Researcher: The target is a DUF3718 domain-containing protein from Alteromonadaceae.

Target sequence: MKKSTLVFIGAVSAFTFAPASFADINDDLANICTIVKNDDKSELRKKLRDVQNNYRLRLGDYYTGISCGGNSLIRYAMENGSTETGTYMIKRMGVSELTAAEKDGMPLQDWAQNNGYIESEIGKELLARIN

Starting nanobody, numbered sequentially along the chain: EVQLVESGGGLVQPGGSLRLSCAASGFTDNDYVASWVRQAPGKGLEWVSYISGDGSRTNYADSVKGRFTISRDNSKNTLYLQMNSLRAEDTASYYCARLYFDGTFKFVWGQGTLVTVSS

In silico complex, binder last:
């Protein structure tokens, strides 16, 4: 029996423990790549807030497990010119998370430089955040 | 097969201390976020504490703030909960939980360890 999605939001309530349904974090993250590609900041904000409310996770806690066309979310935003969602995600992550090597061993700054995105609005926000 | 095993529970008097451990085995991913969650007899789950994967961020339920400390030693794949100034209302089964990614996300839970705070 998996207990994998039953996360309580703070309040002390007396109720019988029962996994009445398992919310699946993967379902709650569904279409996040499309949301970023479409640069839909309002839907991204709602999705990240829902994950935080349901699982007590911040973006940095699951960012490294998300792949969009082989890219991390922020790289994907850069490739698609998704300025609103890209800058929003950078503001929601810590400096240590933004400077860490991604799955291919390359940090976001180096990748953005090598691929011509460092002078984009997303790249500028990244540099402002990590310097 | 991934597994979490809690230990360190027991009977303790009010005002006492216990240290819970959660040993992880079989995990092949990065060190992801982990939490302690408790369930008092006849009640639902209550989130207790959170620690980020690298240990740099922690957070606590108001009911335990200042008394409990979460920590982790990633070199030993072990999560800890130091519980001080224990009260009768801290009596519960304590579970560790951890996010795991093996191509898809899942939460992994231990079997729990019972803490009883009684005179």
């Amino acid at each position: 029996m998996k207990k994998s999605t039953l996360v309580f939001i703070g309040a002390v309530s007396a109720f019988t423990f029962a996994p009445a349904s398992f919310a699946d974090i993967n379902d709650d993250l569904a279409n996040i790549c499309t949301i970023v590609k479409n640069d839909d900041k309002s839907e991204l904000r709602k999705k990240l807030r829902d994950v935080q409310n349901n699982y007590r996770l911040r973006l940095g806690d699951y960012y490294t497990g998300i792949s969009c066309g082989g890219n991390s979310l922020i790289r994907y935003a850069m490739e698609n010119g998704s300025t609103e969602t890209g800058t929003y995600m950078i503001k929601r992550m810590g400096v240590s998370e933004l400077t860490a090597a991604e799955k291919d061993g390359m940090p976001l700054q180096d990748w953005a430089q090598n691929n011509g995105y460092i002078e984009s609005e997303i790249g500028k926000e990244l540099l402002a955040r990590i310097n | 097969e991934v597994q979490l095993v809690e230990s360190g529970g027991g009977l303790v008097q009010p005002g006492g201390s216990l240290r819970l451990s959660c040993a992880a085995s079989g995990f092949t991913d990065n060190d992801y976020v982990a939490s302690w969650v408790r369930q008092a007899p006849g009640k639902g789950l209550e989130w207790v504490s959170y620690i980020s994967g690298d240990g740099s961020r922690t957070n606590y339920a108001d009911s335990v703030k200042g008394r409990f400390t979460i920590s982790r030693d990633n070199s030993k794949n072990t999560l800890y909960l130091q519980m001080n100034s224990l009260r009768a209302e801290d009596t519960a089964s304590y579970y560790c939980a951890r996010l795991y990614f093996d191509g898809t996300f899942k939460f992994v839970w231990g079997q729990g360890t019972l803490v009883t705070v009684s005179s």

Modeller: Every structure and binding effect discussed here is a computer prediction, not a measurement.

Researcher: Binder Val33, in CDR1, lies against the target's Leu57 and Asp61. What does V33I do?

Modeller: Predicted affinity falls sharply, and the mutant has no reliable placement on the target. Isoleucine adds only one carbon, so space here may be tight. Val33 stays.

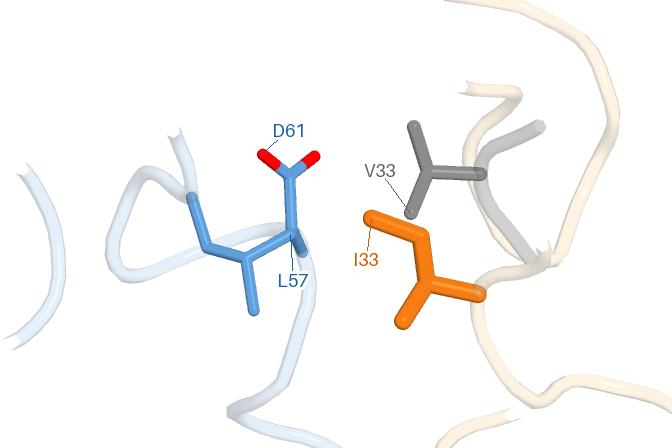
V33I beside target Leu57 and Asp61, with the old side chain gray, the new one orange and target residues blue. Only one of the repeated predictions is pictured each time, with dashes for its possible hydrogen bonds; some don't hold up in repeat predictions, and the text doesn't count them.

Researcher: Thr104 in CDR3 hydrogen-bonds to target Asn26. What about T104R?

Modeller: It ranks level with the parent sequence and is not kept. Arg104 rests against Asn26 and forms a salt bridge with target Asp24, but the binder moves and its Tyr32 loses a hydrogen bond to target Thr64. Gains and losses may cancel.

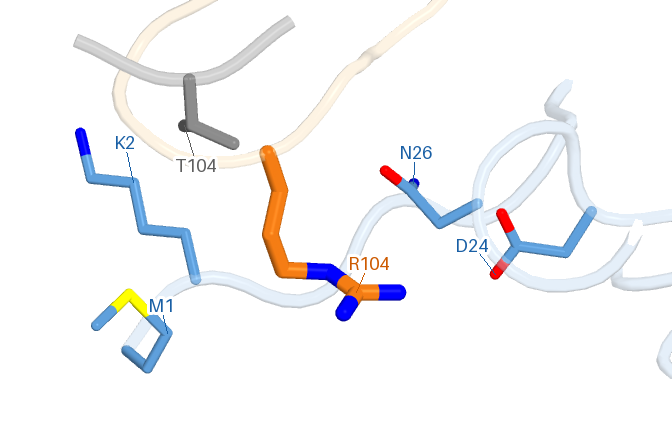
T104R near target Met1, Lys2, Asp24 and Asn26, with the old binder superimposed on the new pose.

Researcher: Arg57 in CDR2 forms salt bridges with target Asp61 and Glu97, and sits near target Arg58. How does R57T fare?

Modeller: It is computed to be favorable and becomes the parent sequence. Thr57 lies against Arg58, and as the binder resettles, its Tyr50 gains both a hydrogen bond and close contact with that arginine. Relieving the repulsion between two positive charges probably outweighs the lost salt bridges.

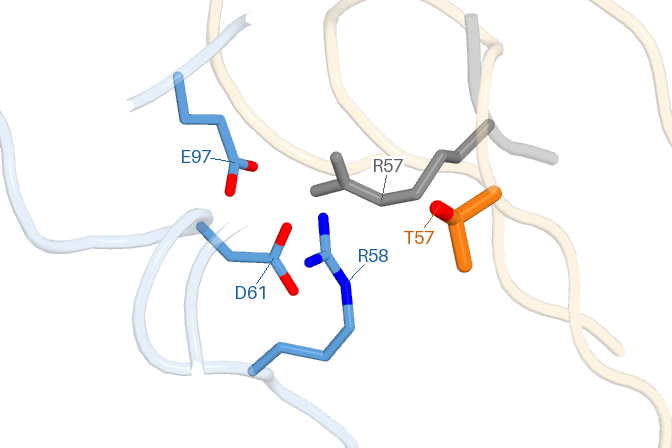
R57T with target Arg58, Asp61 and Glu97.

Researcher: Next is Y50E+F105Y. Tyr50 in CDR2 touches and hydrogen-bonds to target Arg58 and Asp61. Phe105 in CDR3 nestles among target Ile25, Leu29, Tyr62, Gly65 and Ile66, with a backbone hydrogen bond to Asn26.

Modeller: This is a far poorer predicted binder, with no trustworthy complex, so both are dropped. Glutamate could repel Asp61, and the added hydroxyl at 105 could be costly in a largely nonpolar patch. Either or both may be responsible.

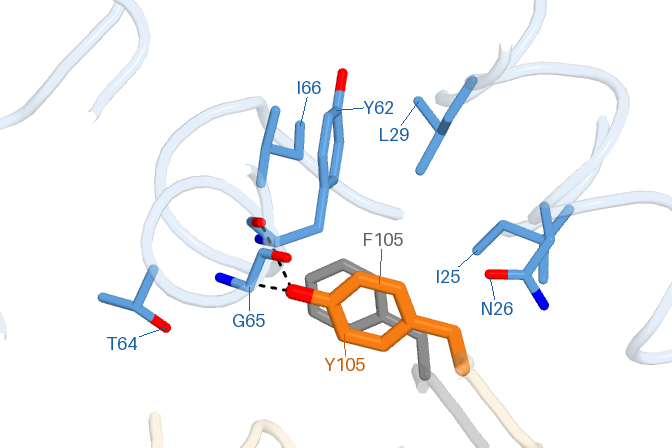
F105Y among target Ile25, Asn26, Leu29, Tyr62, Thr64, Gly65 and Ile66.

Researcher: And Y32G+T104S? Tyr32 in CDR1 hydrogen-bonds to target Thr64, while Thr104 now only grazes Asn26.

Modeller: The mutant ranks higher, and both mutations carry forward. Gly32 has no lasting contact with the target, and Ser104 still just brushes Asn26, so the contacts don't explain the gain. Smaller residues may permit the accompanying change in the binder's position, but neither can be credited alone.

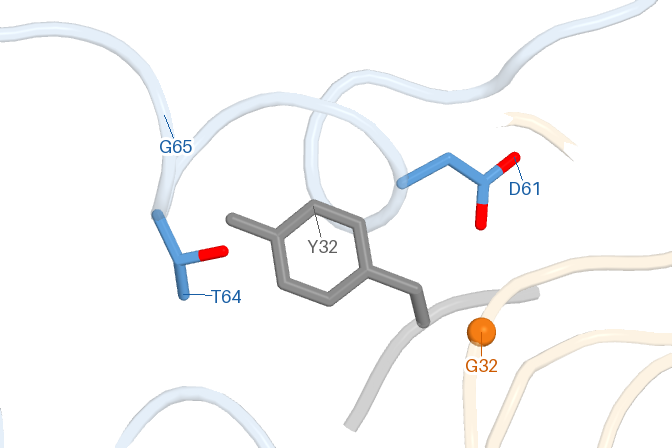
Y32G near target Asp61, Thr64 and Gly65.

Researcher: V33A+A34S changes two CDR1 neighbors. Val33 touches target Leu57 and Asp61, and Ala34 makes no consistent contact.

Modeller: Predicted affinity rises, making this the parent sequence. Ala33 keeps only the Asp61 contact, and Ser34 stays clear of the target. The binder adjusts, bringing its Tyr50 against target Arg56 and its Thr57 back against Arg58. Less bulk at 33 may allow a closer fit, though this pair doesn't separate the two effects.

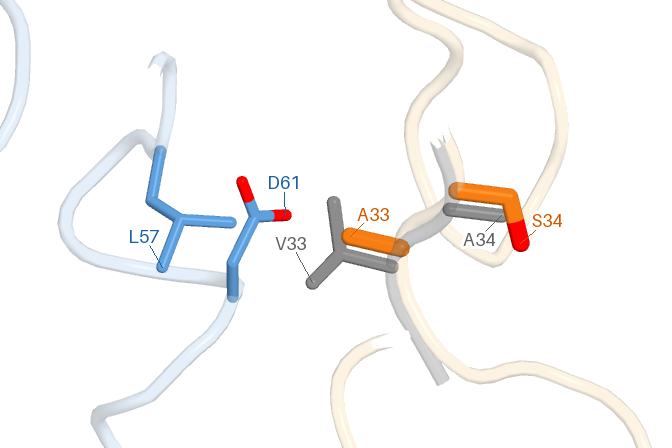
V33A+A34S with target Leu57 and Asp61.

Researcher: In CDR3, Phe101 covers target Gly65 and Ser104 skims Asn26. What comes of F101L+S104Q?

Modeller: The pair is computed to be unfavorable and is set aside. Leu101 still meets Gly65, and Gln104 makes fuller contact with Asn26, in a somewhat different pose. A flat ring may suit the backbone exposed at a glycine better than leucine does, but the glutamine could also be the cause.

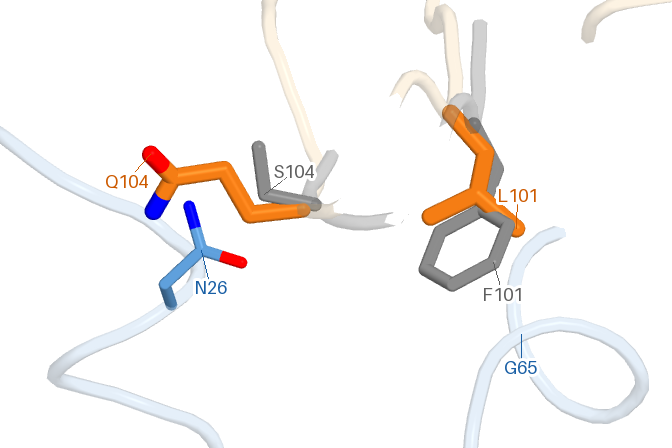
F101L+S104Q with target Asn26 and Gly65.

Researcher: Phe107, also in CDR3, leans on target Tyr55 and Leu57. What happens with F107W?

Modeller: Predicted affinity is essentially unchanged, so Phe107 remains. The binder repositions, and tryptophan meets the same two residues. The larger ring seems to be accommodated without adding anything useful.

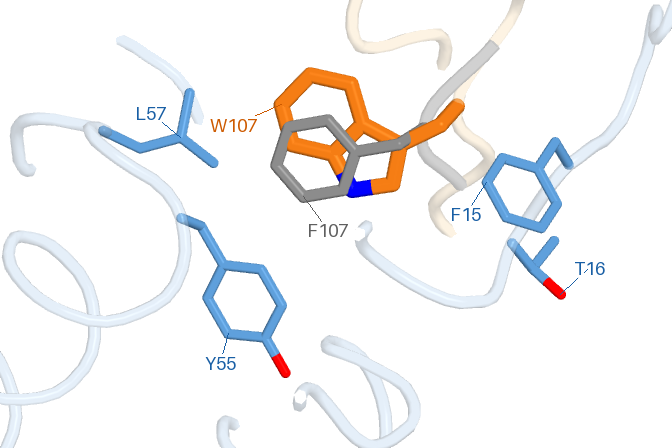
F107W near target Phe15, Thr16, Tyr55 and Leu57.

Researcher: Consider F105A+F107N. Phe105 contacts target Ile25, Asn26, Leu29, Tyr62, Gly65 and Ile66, and Phe107 contacts Tyr55 and Leu57.

Modeller: It ranks far lower, yields no dependable binding arrangement and is discarded. Alanine cannot fill the space of a phenyl ring, and asparagine is polar, so the loop presumably loses much of its hydrophobic grip. How the loss divides between them is unknown.

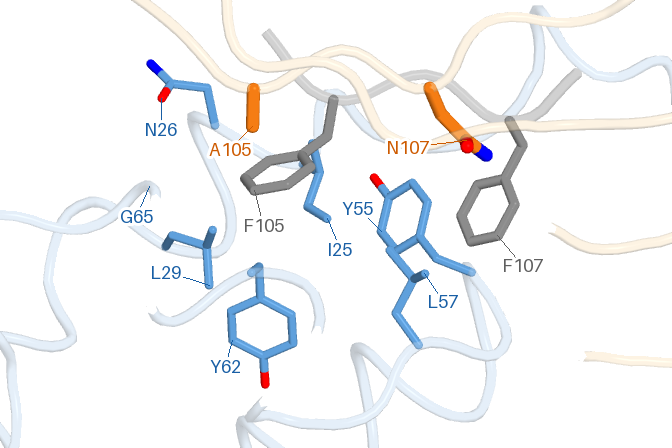
F105A+F107N with target Ile25, Asn26, Leu29, Tyr55, Leu57, Tyr62 and Gly65.

Researcher: What about F107I, replacing that same ring beside target Tyr55 and Leu57?

Modeller: This is a better predicted binder and becomes the parent sequence. Ile107 touches both residues only lightly. The binder reseats, with its Leu99 reaching target Asp61 and its Tyr50 leaving Arg56. A ring is apparently unnecessary at 107, and the benefit may come from how the rest of CDR3 settles.

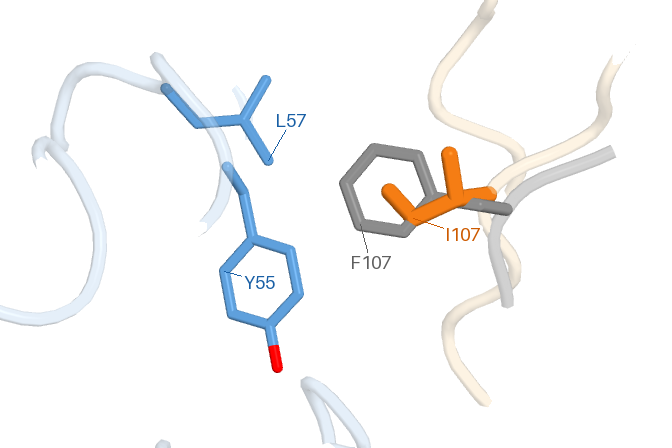
F107I beside target Tyr55 and Leu57.

Researcher: Y50F removes the hydroxyl from Tyr50, which hydrogen-bonds to target Arg58 and Asp61 and lies against both. What is the effect?

Modeller: Predicted affinity falls steeply, so tyrosine stays. Phe50 touches target Arg56 and Asp61, but both hydrogen bonds are gone. In the altered pose, binder Leu99 loses Asp61 and framework Tyr95 meets target Phe8. Since only the hydroxyl differs, its bonds to the two charged residues probably hold this region in register.

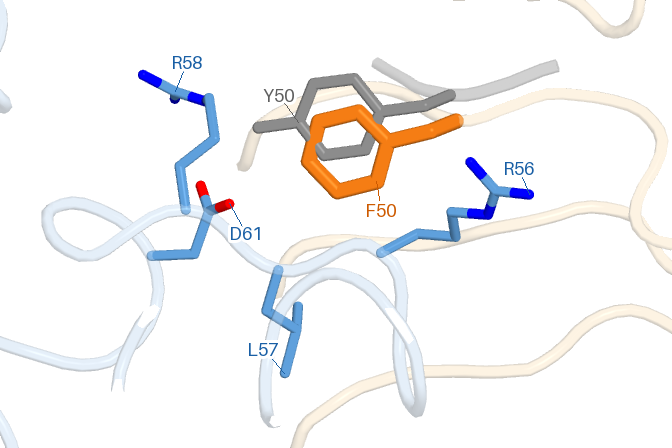
Y50F with target Arg56, Leu57, Arg58 and Asp61.

Researcher: Y50V+V108Y changes that same partner of Arg58 and Asp61, along with CDR3 Val108, which has no regular target contact.

Modeller: It is computed to be strongly unfavorable, and neither mutation is kept. Val50 merely grazes target Arg56, and Tyr108 finds no stable partner. The binder moves, so Leu99 loses Asp61 while framework Leu45 and Trp109 meet target Phe22. Valine's inability to make the tyrosine's hydrogen bonds is a likely cause, though Tyr108 may contribute.

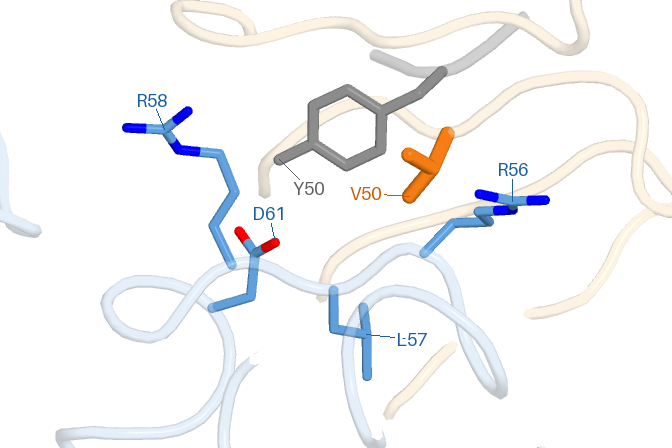
Y50V with target Arg56, Leu57, Arg58 and Asp61.

Researcher: And F105M+V108Y? Phe105 currently sits against target Leu29, Tyr62, Gly65 and Ile66, with its backbone bonded to Asn26. Val108 is off the interface.

Modeller: The mutant ranks much lower, and the parent sequence stands. With the binder displaced, Met105 keeps the backbone bond and most contacts but loses Ile66, while Tyr108 again engages nothing consistently. A flexible chain may fill this patch less well than a ring. However, both mutants carrying V108Y fare badly, so methionine cannot take the blame alone.

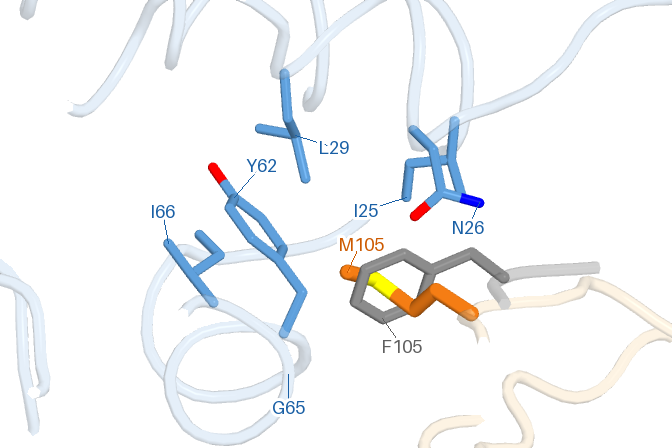
F105M among target Ile25, Asn26, Leu29, Tyr62, Gly65 and Ile66.

Researcher: Y50K puts a positive charge where Tyr50 bonds to target Arg58 and Asp61. How does it compare?

Modeller: It is a poorer predicted binder and is not adopted. Lys50 makes a salt bridge with Asp61 but brings its charge close to Arg58. The binder's position changes, separating Thr57 from Arg58 and Leu99 from Asp61. Lysine seems to suit just one of the two opposite charges, whereas a neutral hydroxyl can accept a hydrogen bond from one and donate to the other.

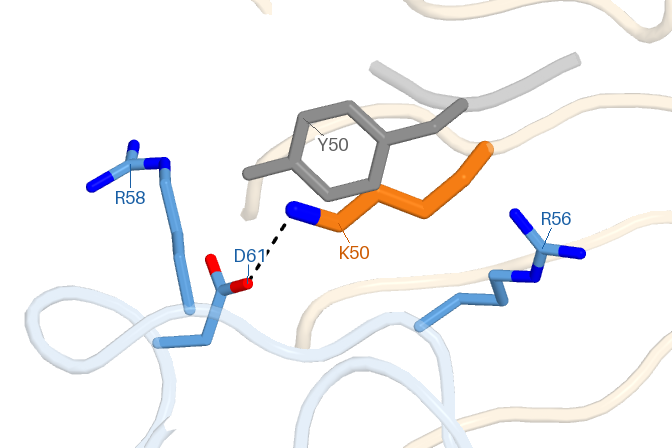
Y50K with target Arg56, Arg58 and Asp61.

Researcher: Ala33 touches target Asp61. What does A33V do, with Ser34 left in place?

Modeller: Predicted affinity falls a long way, so alanine is retained. Val33 still contacts Asp61, but the binder sits differently. This isolates position 33 and, together with the isoleucine result, suggests that branched side chains crowd the approach to Asp61.

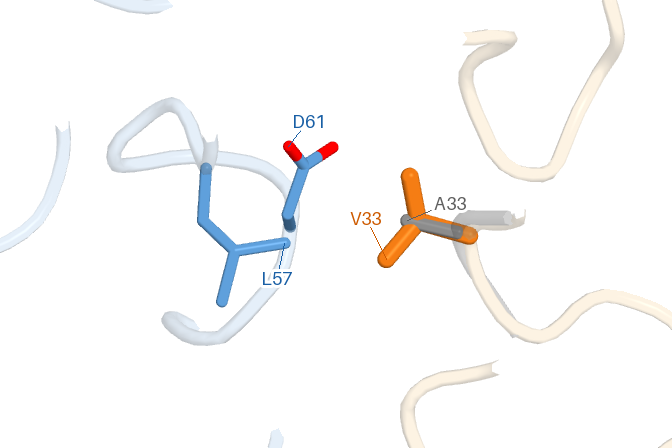
A33V near target Leu57 and Asp61, with the old binder superimposed on the new pose.

Researcher: Which design comes out best overall?

Modeller: The one carrying Y32G+V33A+A34S+R57T+T104S+F107I. It ranks far higher than the starting nanobody, and its interface is predicted with confidence.

Final sequence: EVQLVESGGGLVQPGGSLRLSCAASGFTDNDGASSWVRQAPGKGLEWVSYISGDGSTTNYADSVKGRFTISRDNSKNTLYLQMNSLRAEDTASYYCARLYFDGSFKIVWGQGTLVTVSS

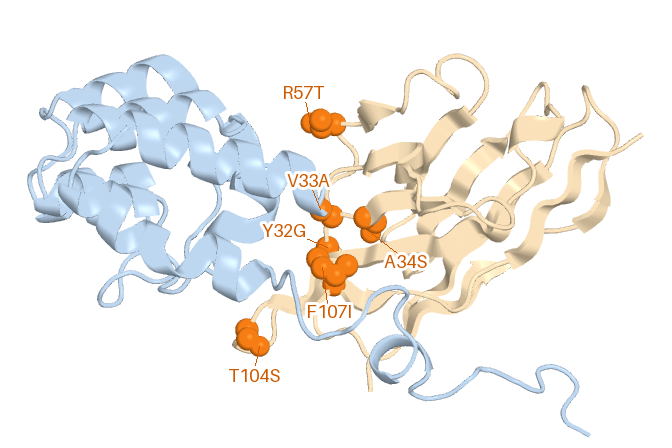
The whole final complex, with the target pale blue, the binder pale orange and side chains that differ from the start as orange spheres.

Researcher: What does this target want from a binder?

Modeller: The predictions favor tyrosine at binder position 50, bridging target Arg58 and Asp61, with a small alanine at 33 and a neutral threonine at 57 alongside. In CDR3, they favor Phe105 against target Leu29, Tyr62, Gly65 and Ile66, with Phe101 over Gly65, although neither ring is changed on its own. Binder Leu99 adds contact with target Leu57, Asp61 and Tyr62. At the edges, binder Trp47 meets target Arg56, Leu45 meets Phe17, and Asp54 hydrogen-bonds to Ser96.

Isoleucine is preferred to a ring at 107, and small residues at 32 and 104 are favored as a pair. The predictions argue against branched bulk at 33, losing the hydroxyl at 50, and placing a positive charge near target Arg58, even when it brings a salt bridge.